Designing a minibinder against a fungal NAD(P)-binding protein

The target is an NAD(P)-binding protein from the leotiomyceta fungi, and the sequence used here may be just one domain of it.

Target sequence: MSTQLLCGKICAITGGVTGIGRAIALEYIAQGACVAVNHLGDSSSSSHFQSMRLEAAQALPKDEEVDKRLIEVPGDISDQATAVRLVARTVEVWGGLDVFVSNAGICEFAEFLE

The starting binder, 89 residues long: MIKVLKGKIRQVPPELLNGKQKIFLVNLILEKDGQEVRVYADLLQDPSGKVELILSGPFEKMPEVFPREEVIEAIKKAVKEAGYNFEFQ

Co-folded model of the target and the binder:
Amino acid sequence: MSTQLLCGKICAITGGVTGIGRAIALEYIAQGACVAVNHLGDSSSSSHFQSMRLEAAQALPKDEEVDKRLIEVPGDISDQATAVRLVARTVEVWGGLDVFVSNAGICEFAEFLE
Amino acid sequence: MIKVLKGKIRQVPPELLNGKQKIFLVNLILEKDGQEVRVYADLLQDPSGKVELILSGPFEKMPEVFPREEVIEAIKKAVKEAGYNFEFQ
């Protein structure tokens, strides 16, 4: 089985800058995915995203820009507009969405956005 | 000071929303002192017409060249020049 299980996949993850969501996002990046992470957008969450960018960059080849594999979408995910923004931005940046991960679970219907 | 080298603004299809907000996606390439940066901004317009700007970008890496407040003003100016007369909060 390949260690690049998500090569070329486009993923969006809610609450993705701390805890389990962060661990999933970093693993997805290591497996070849492009990942959009949502977070609250407060100063604490923004700082966590910055540290996450540095950690993700260490998992990538030296000549690969982490900003082409990892983006942020700030906002309170309990607001439906935040979920719409997360999906819309992911599609704008990478042209699609293959995997959507809620902080409480994994979503399998990303094809609705293509 | 800050120049917009390239920019796009798109409205998210309103049918994807509950009909109470409009969302615009802004994607810009900014230049200052020979340095370039891509920034994203989401503009959320409520039913009263007021717009909230939510900024995403690499401010953590280049705050000296691209201060957040200057970037926000550059975005506001760029969208106005593109024909949008938003009332920002």

The site on the target combines a helix carrying A81, V84, R85, A88, R89, E92 and V93, a strand carrying E72 and P74, and another helix with Q50 and R53. The binder meets this mixed charged and nonpolar surface with its strands and loops. All structures and outcomes below reflect a computational model's picture of the interface, and none is a laboratory measurement.

Each design makes replacements in the running best binder, initially the starting sequence, and is compared with it.

1. I54E and L55M alter the binder's fourth strand, where I54 rests against target P74 and R85 and L55 grazes that proline. Predicted affinity decreases sharply. No reliable binding pose emerges. Putting a charge in place of nonpolar packing is a plausible cause, though L55M may contribute.

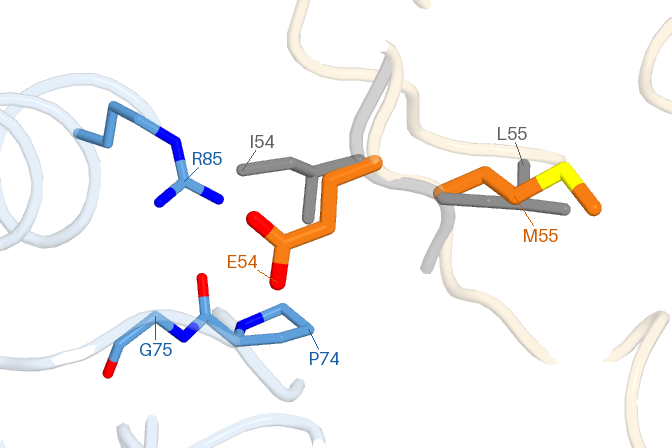
I54E and L55M near target P74, G75 and R85, with old side chains in gray, new ones in orange and target residues in blue. Throughout, dashed lines are the polar contacts of just the one model drawn; the text counts only contacts that most of the models share.

2. L25K comes with A41S. Binder L25, on the second strand, lies against target A88, R89 and E92, while the backbone of binder A41, on the third, hydrogen-bonds to target R89. The pair is predicted to be strongly deleterious, and the binder's placement becomes uncertain. Lysine may pack less well and be repelled by the arginine, but its effect cannot be separated from the serine's.

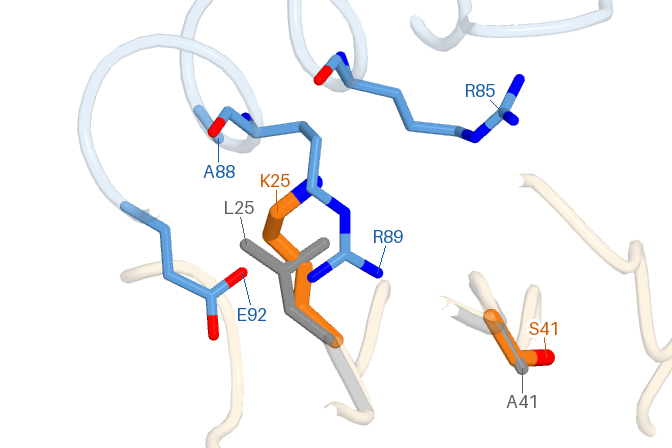
L25K and A41S beside target R85, A88, R89 and E92.

3. L17V and Q21M change loop residues: L17 contacts target V84, and Q21 only brushes target A81. The result is a large predicted loss, with no well-defined complex. The shorter valine may fail to reach its nonpolar partner, although either replacement could be responsible.

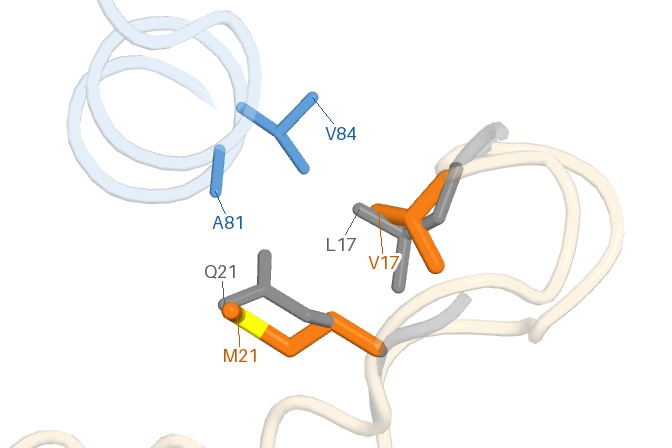
L17V and Q21M with target A81 and V84.

4. D42E lengthens a third-strand aspartate that lies against target R85 and forms salt bridges with it and target R89. This alone is predicted to diminish binding greatly, leaving no dependable pose. Since the charge is unchanged, the likely problem is geometry: an extra methylene could shift the carboxylate away from where both arginines can engage it.

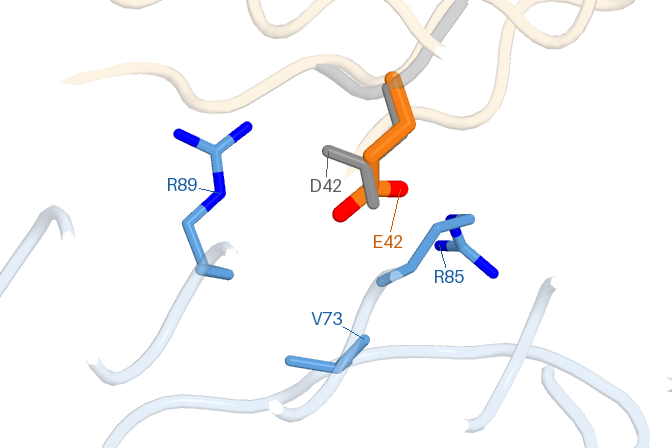
D42E near target V73, R85 and R89.

5. N27F is paired with K61H. Binder N27, on the second strand, lightly touches target R89 and E92, and loop residue K61 sits near the like charge of target R53. The design is expected to hurt binding badly, and its docking is unresolved. Any relief of repulsion may be outweighed by placing a bulky nonpolar ring among charged side chains.

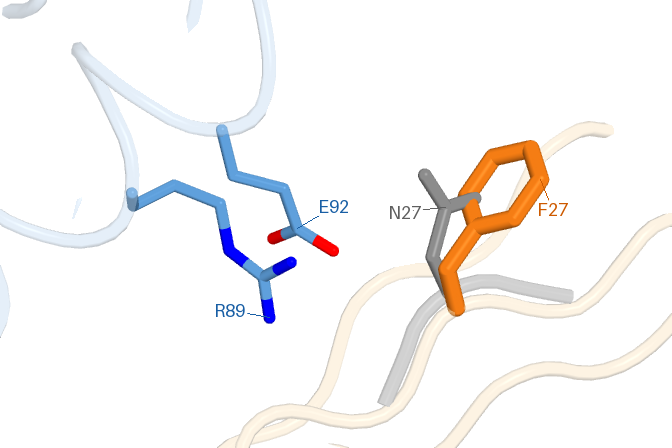
N27F beside target R89 and E92.

6. S56G and E60A trim a fourth-strand serine that contacts target E72 and a loop glutamate that contacts target Q50. A steep predicted loss follows, without a trustworthy pose. Both replacements remove contacting atoms, and glycine may also loosen the strand.

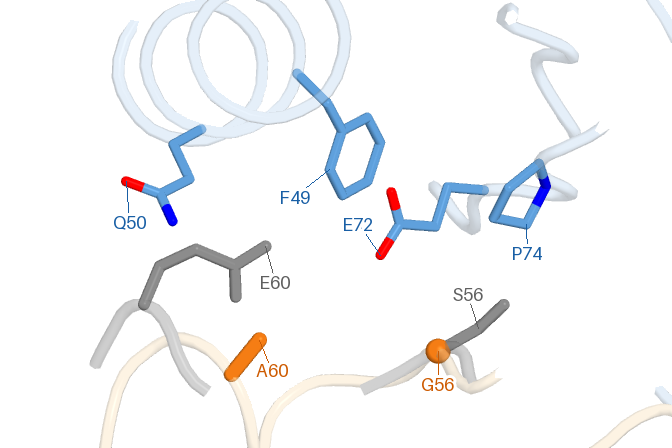
S56G and E60A with target F49, Q50, E72 and P74.

7. L17Y enlarges the loop residue against target V84, while V26E changes a second-strand residue whose backbone hydrogen-bonds to target R89. Together they are predicted to be highly deleterious. The binder cannot be placed with confidence. Tyrosine could crowd the target helix, or glutamate could unsettle a strand that valine suits better.

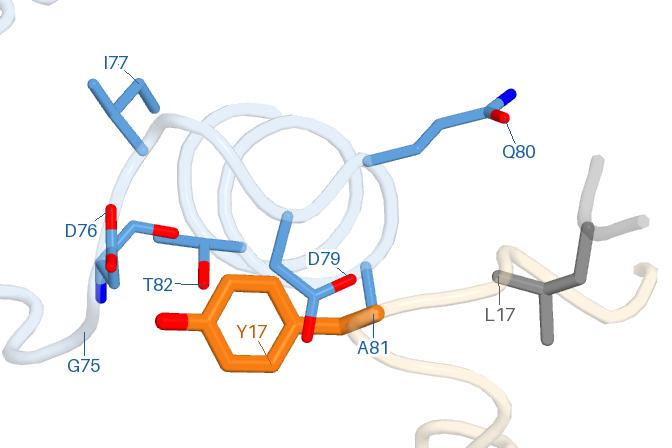
L17Y near target D79, Q80, A81 and T82.

8. E60P replaces the loop glutamate lying against target Q50. Predicted affinity increases, and this design becomes the running best. The proline has no persistent target contact, but elsewhere binder K8 gains a salt bridge to target E92. Proline may restrict the loop to a useful shape, though the local contacts do not explain the gain.

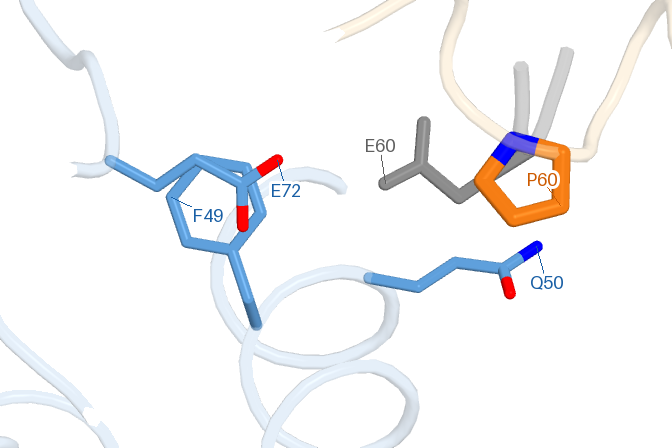
E60P with target F49, Q50 and E72.

9. G7A and I54W change a first-strand glycine with no lasting target contact and the isoleucine that now rests on target R85. The pair is predicted to boost binding, and both are carried forward. Binder W54 spreads across target P74, G75 and R85, while binder A7 stays out of steady contact. The broad indole ring, well suited to lying against proline and arginine, is the likelier source, but alanine could also stabilize its strand.

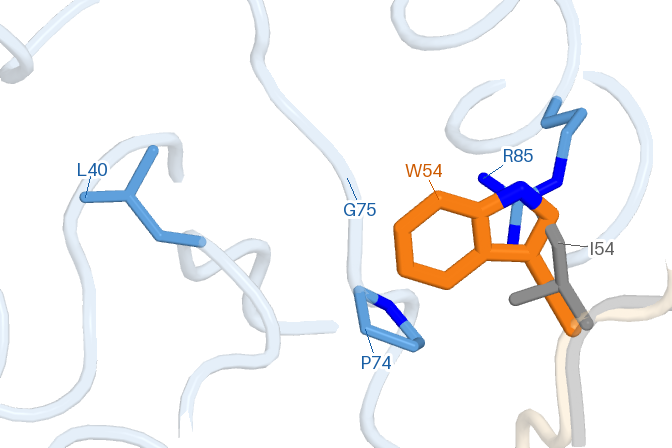
I54W among target L40, P74, G75 and R85.

10. I23K and L25A both fall on the second strand, where I23 meets target V84 and R85 and L25 covers target A88, R89 and E92. Predicted affinity decreases greatly, and no clear pose remains. Losing nonpolar cover over the helix probably matters, as may bringing lysine near target R85. Neither replacement is tested alone.

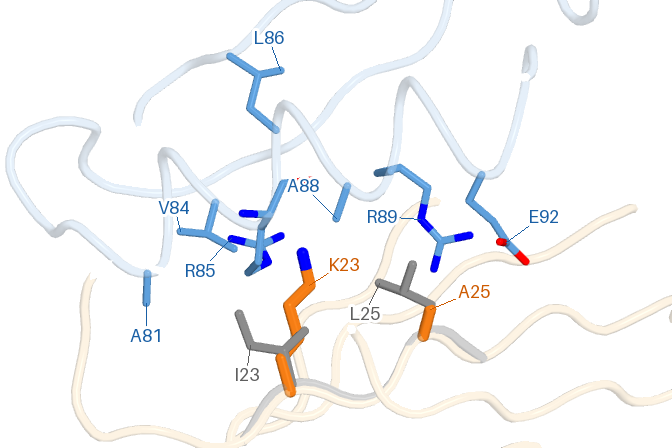
I23K and L25A facing target V84, R85, A88, R89 and E92.

11. Q21D changes the loop residue skimming target A81, and D42E again extends the aspartate bridging target R85 and R89. This is a large predicted loss, with the binding arrangement left uncertain. D42E had a similar effect alone in design 4, so it may be enough to explain the result.

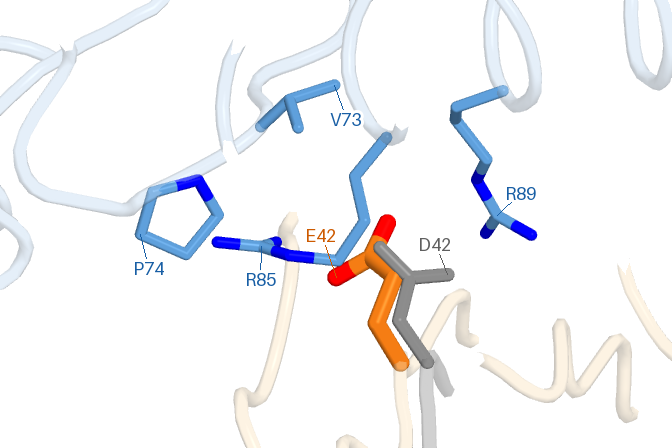
D42E with target V73, P74, R85 and R89.

12. L17M and G57Y alter loops: L17 touches target V84, and G57 shares a backbone-to-backbone hydrogen bond with target E72. The combination is predicted to be about neutral, and the running best is unchanged. Binder M17 reaches target A81 as well as V84, but binder Y57 loses the hydrogen bond and only skims target Q50 and E72. Elsewhere, binder L16 gains a backbone hydrogen bond to target Q80, and binder I23 meets target A81. Gains and losses may cancel.

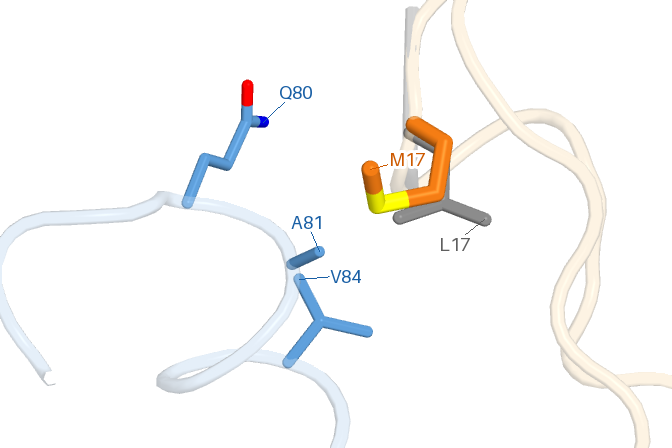
L17M beside target Q80, A81 and V84.

13. L17M, at the contact with target V84, now accompanies Y40R, which replaces a third-strand tyrosine lying on target R89 and V93. Binding is predicted to diminish severely, with no convincing pose. Because methionine is tolerated in design 12, suspicion falls on Y40R, which trades an aromatic surface for a positive charge beside a target arginine.

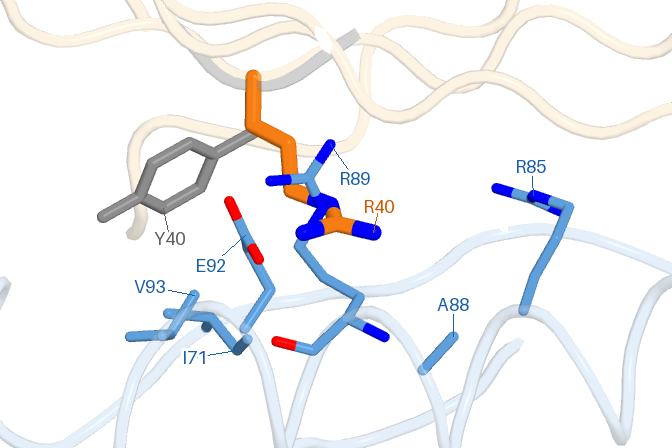
Y40R near target R89, E92 and V93.

14. R10K and M62Q replace a first-strand arginine salt-bridged to target E92 and a loop methionine with no consistent target contact. The predicted gain is large, and both join the running best. Binder K10 keeps the salt bridge, and Q62 likewise lacks a steady partner. Meanwhile binder S56 gains a hydrogen bond to target E72, and binder F59 settles against target F49 and R53. The loop may have shifted favorably, but neither replacement can be credited individually.

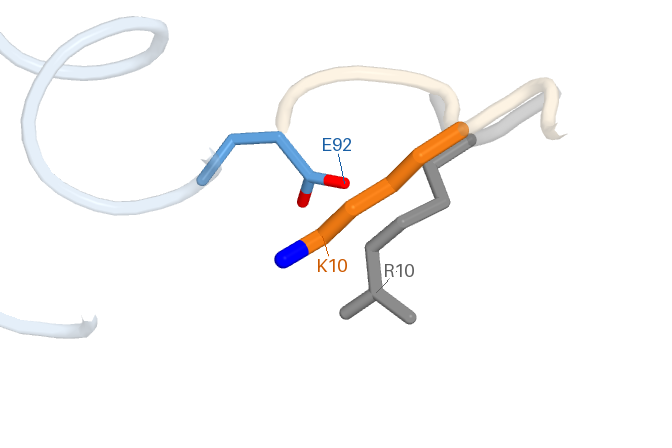
R10K beside target E92.

15. S56G, this time alone, removes the serine side chain at a position that now touches and hydrogen-bonds to target E72. It is expected to hurt considerably. The glycine only grazes target E72 and P74, binder F59 leaves target F49 and R53, and binder L44 moves from target R85 to A81. A backbone hydrogen bond from binder G57 to target E72 and contact between binder P58 and target D67 do not compensate. Serine appears to hold the adjoining loop in position, which also fits design 6.

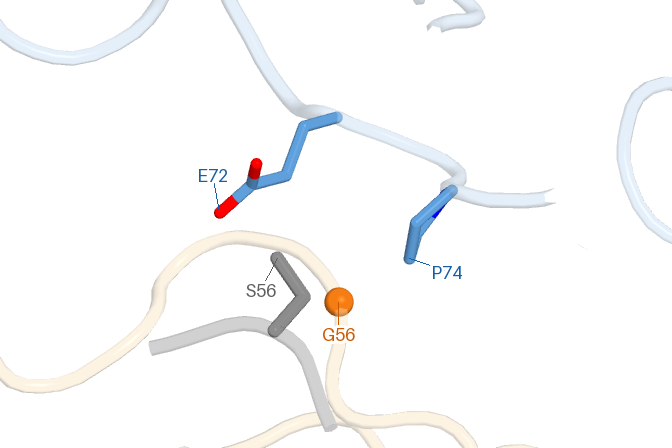
S56G with target E72 and P74.

16. L25I reshapes the leucine over target A88, R89 and E92, and D42W replaces the aspartate paired with target R85 and R89. The design is predicted to be very deleterious and has no settled pose. Tryptophan adds bulk and cannot form the salt bridges, making it the likelier cause, while the effect of L25I remains unknown.

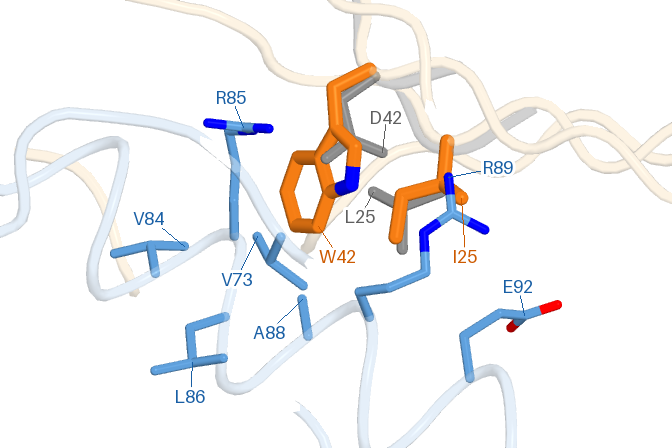
D42W and L25I near target R85, A88, R89 and E92.

17. L16F and L55E change residues with only glancing contacts: loop residue L16 with target Q80 and V84, and fourth-strand L55 with target E72 and P74. Predicted affinity decreases markedly, and the complex is poorly defined. Such light contacts explain little. Glutamate might be repelled by target E72, or either replacement might disturb the binder's own fold.

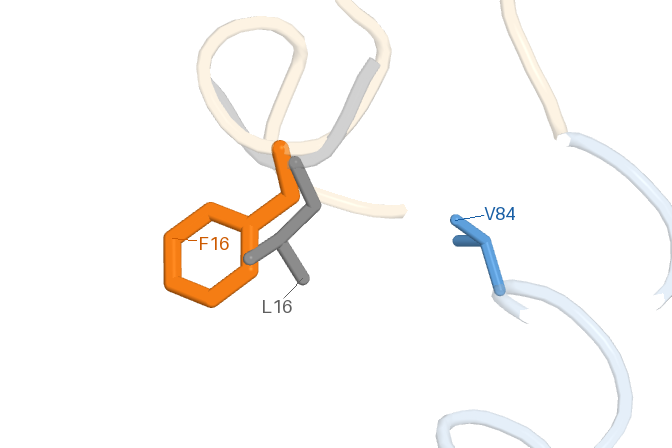
L16F beside target V84.

18. D42Q puts a neutral amide in place of the carboxylate bridging target R85 and R89. The outcome is a large predicted loss. The binder adopts a different pose, in which its Q42 hydrogen-bonds to target Y28 and touches target V101. With glutamate also unfavorable here, both the charge and the short reach of aspartate seem to matter.

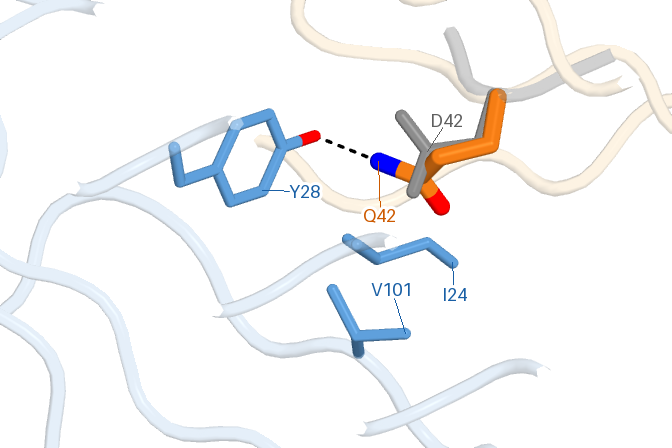
D42Q with target I24, Y28 and V101.

The overall best is design 14, which carries G7A, R10K, I54W, E60P and M62Q. Its interface is confidently modelled, and its predicted affinity is far above that of the start.

Final sequence: MIKVLKAKIKQVPPELLNGKQKIFLVNLILEKDGQEVRVYADLLQDPSGKVELWLSGPFPKQPEVFPREEVIEAIKKAVKEAGYNFEFQ

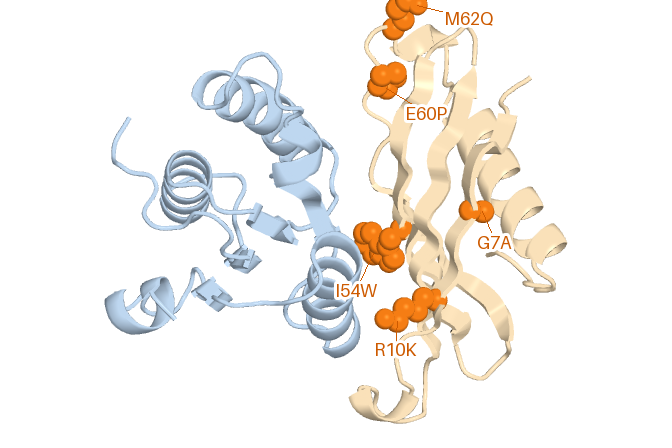
The whole final complex, with the target in pale blue, the binder in pale orange and side chains that differ from the start as orange spheres.

The predictions favor a binder anchored on target R85 and R89 by an aspartate at position 42. Around it, they favor nonpolar or aromatic side chains along the target helix, supplied by binder L17, I23, L25, Y40 and L44, with methionine apparently tolerated at 17. Binder W54 extends that cover to target P74 and G75, while binder K8, K10 and N27 give target E92 charged and polar partners. Across the site, the favored arrangement has binder S56 hydrogen-bonded to target E72, binder F59 against target F49 and R53, and proline next in the loop.

The clearest things to avoid, according to the predictions, are lengthening or neutralizing binder D42 and putting glycine at 56. Paired replacements also argue, less directly, against positive charges at binder positions 23, 25 and 40 near the target arginines, glutamate at 26, 54 or 55, a bulky ring at 27, and smaller side chains at 17 or 25.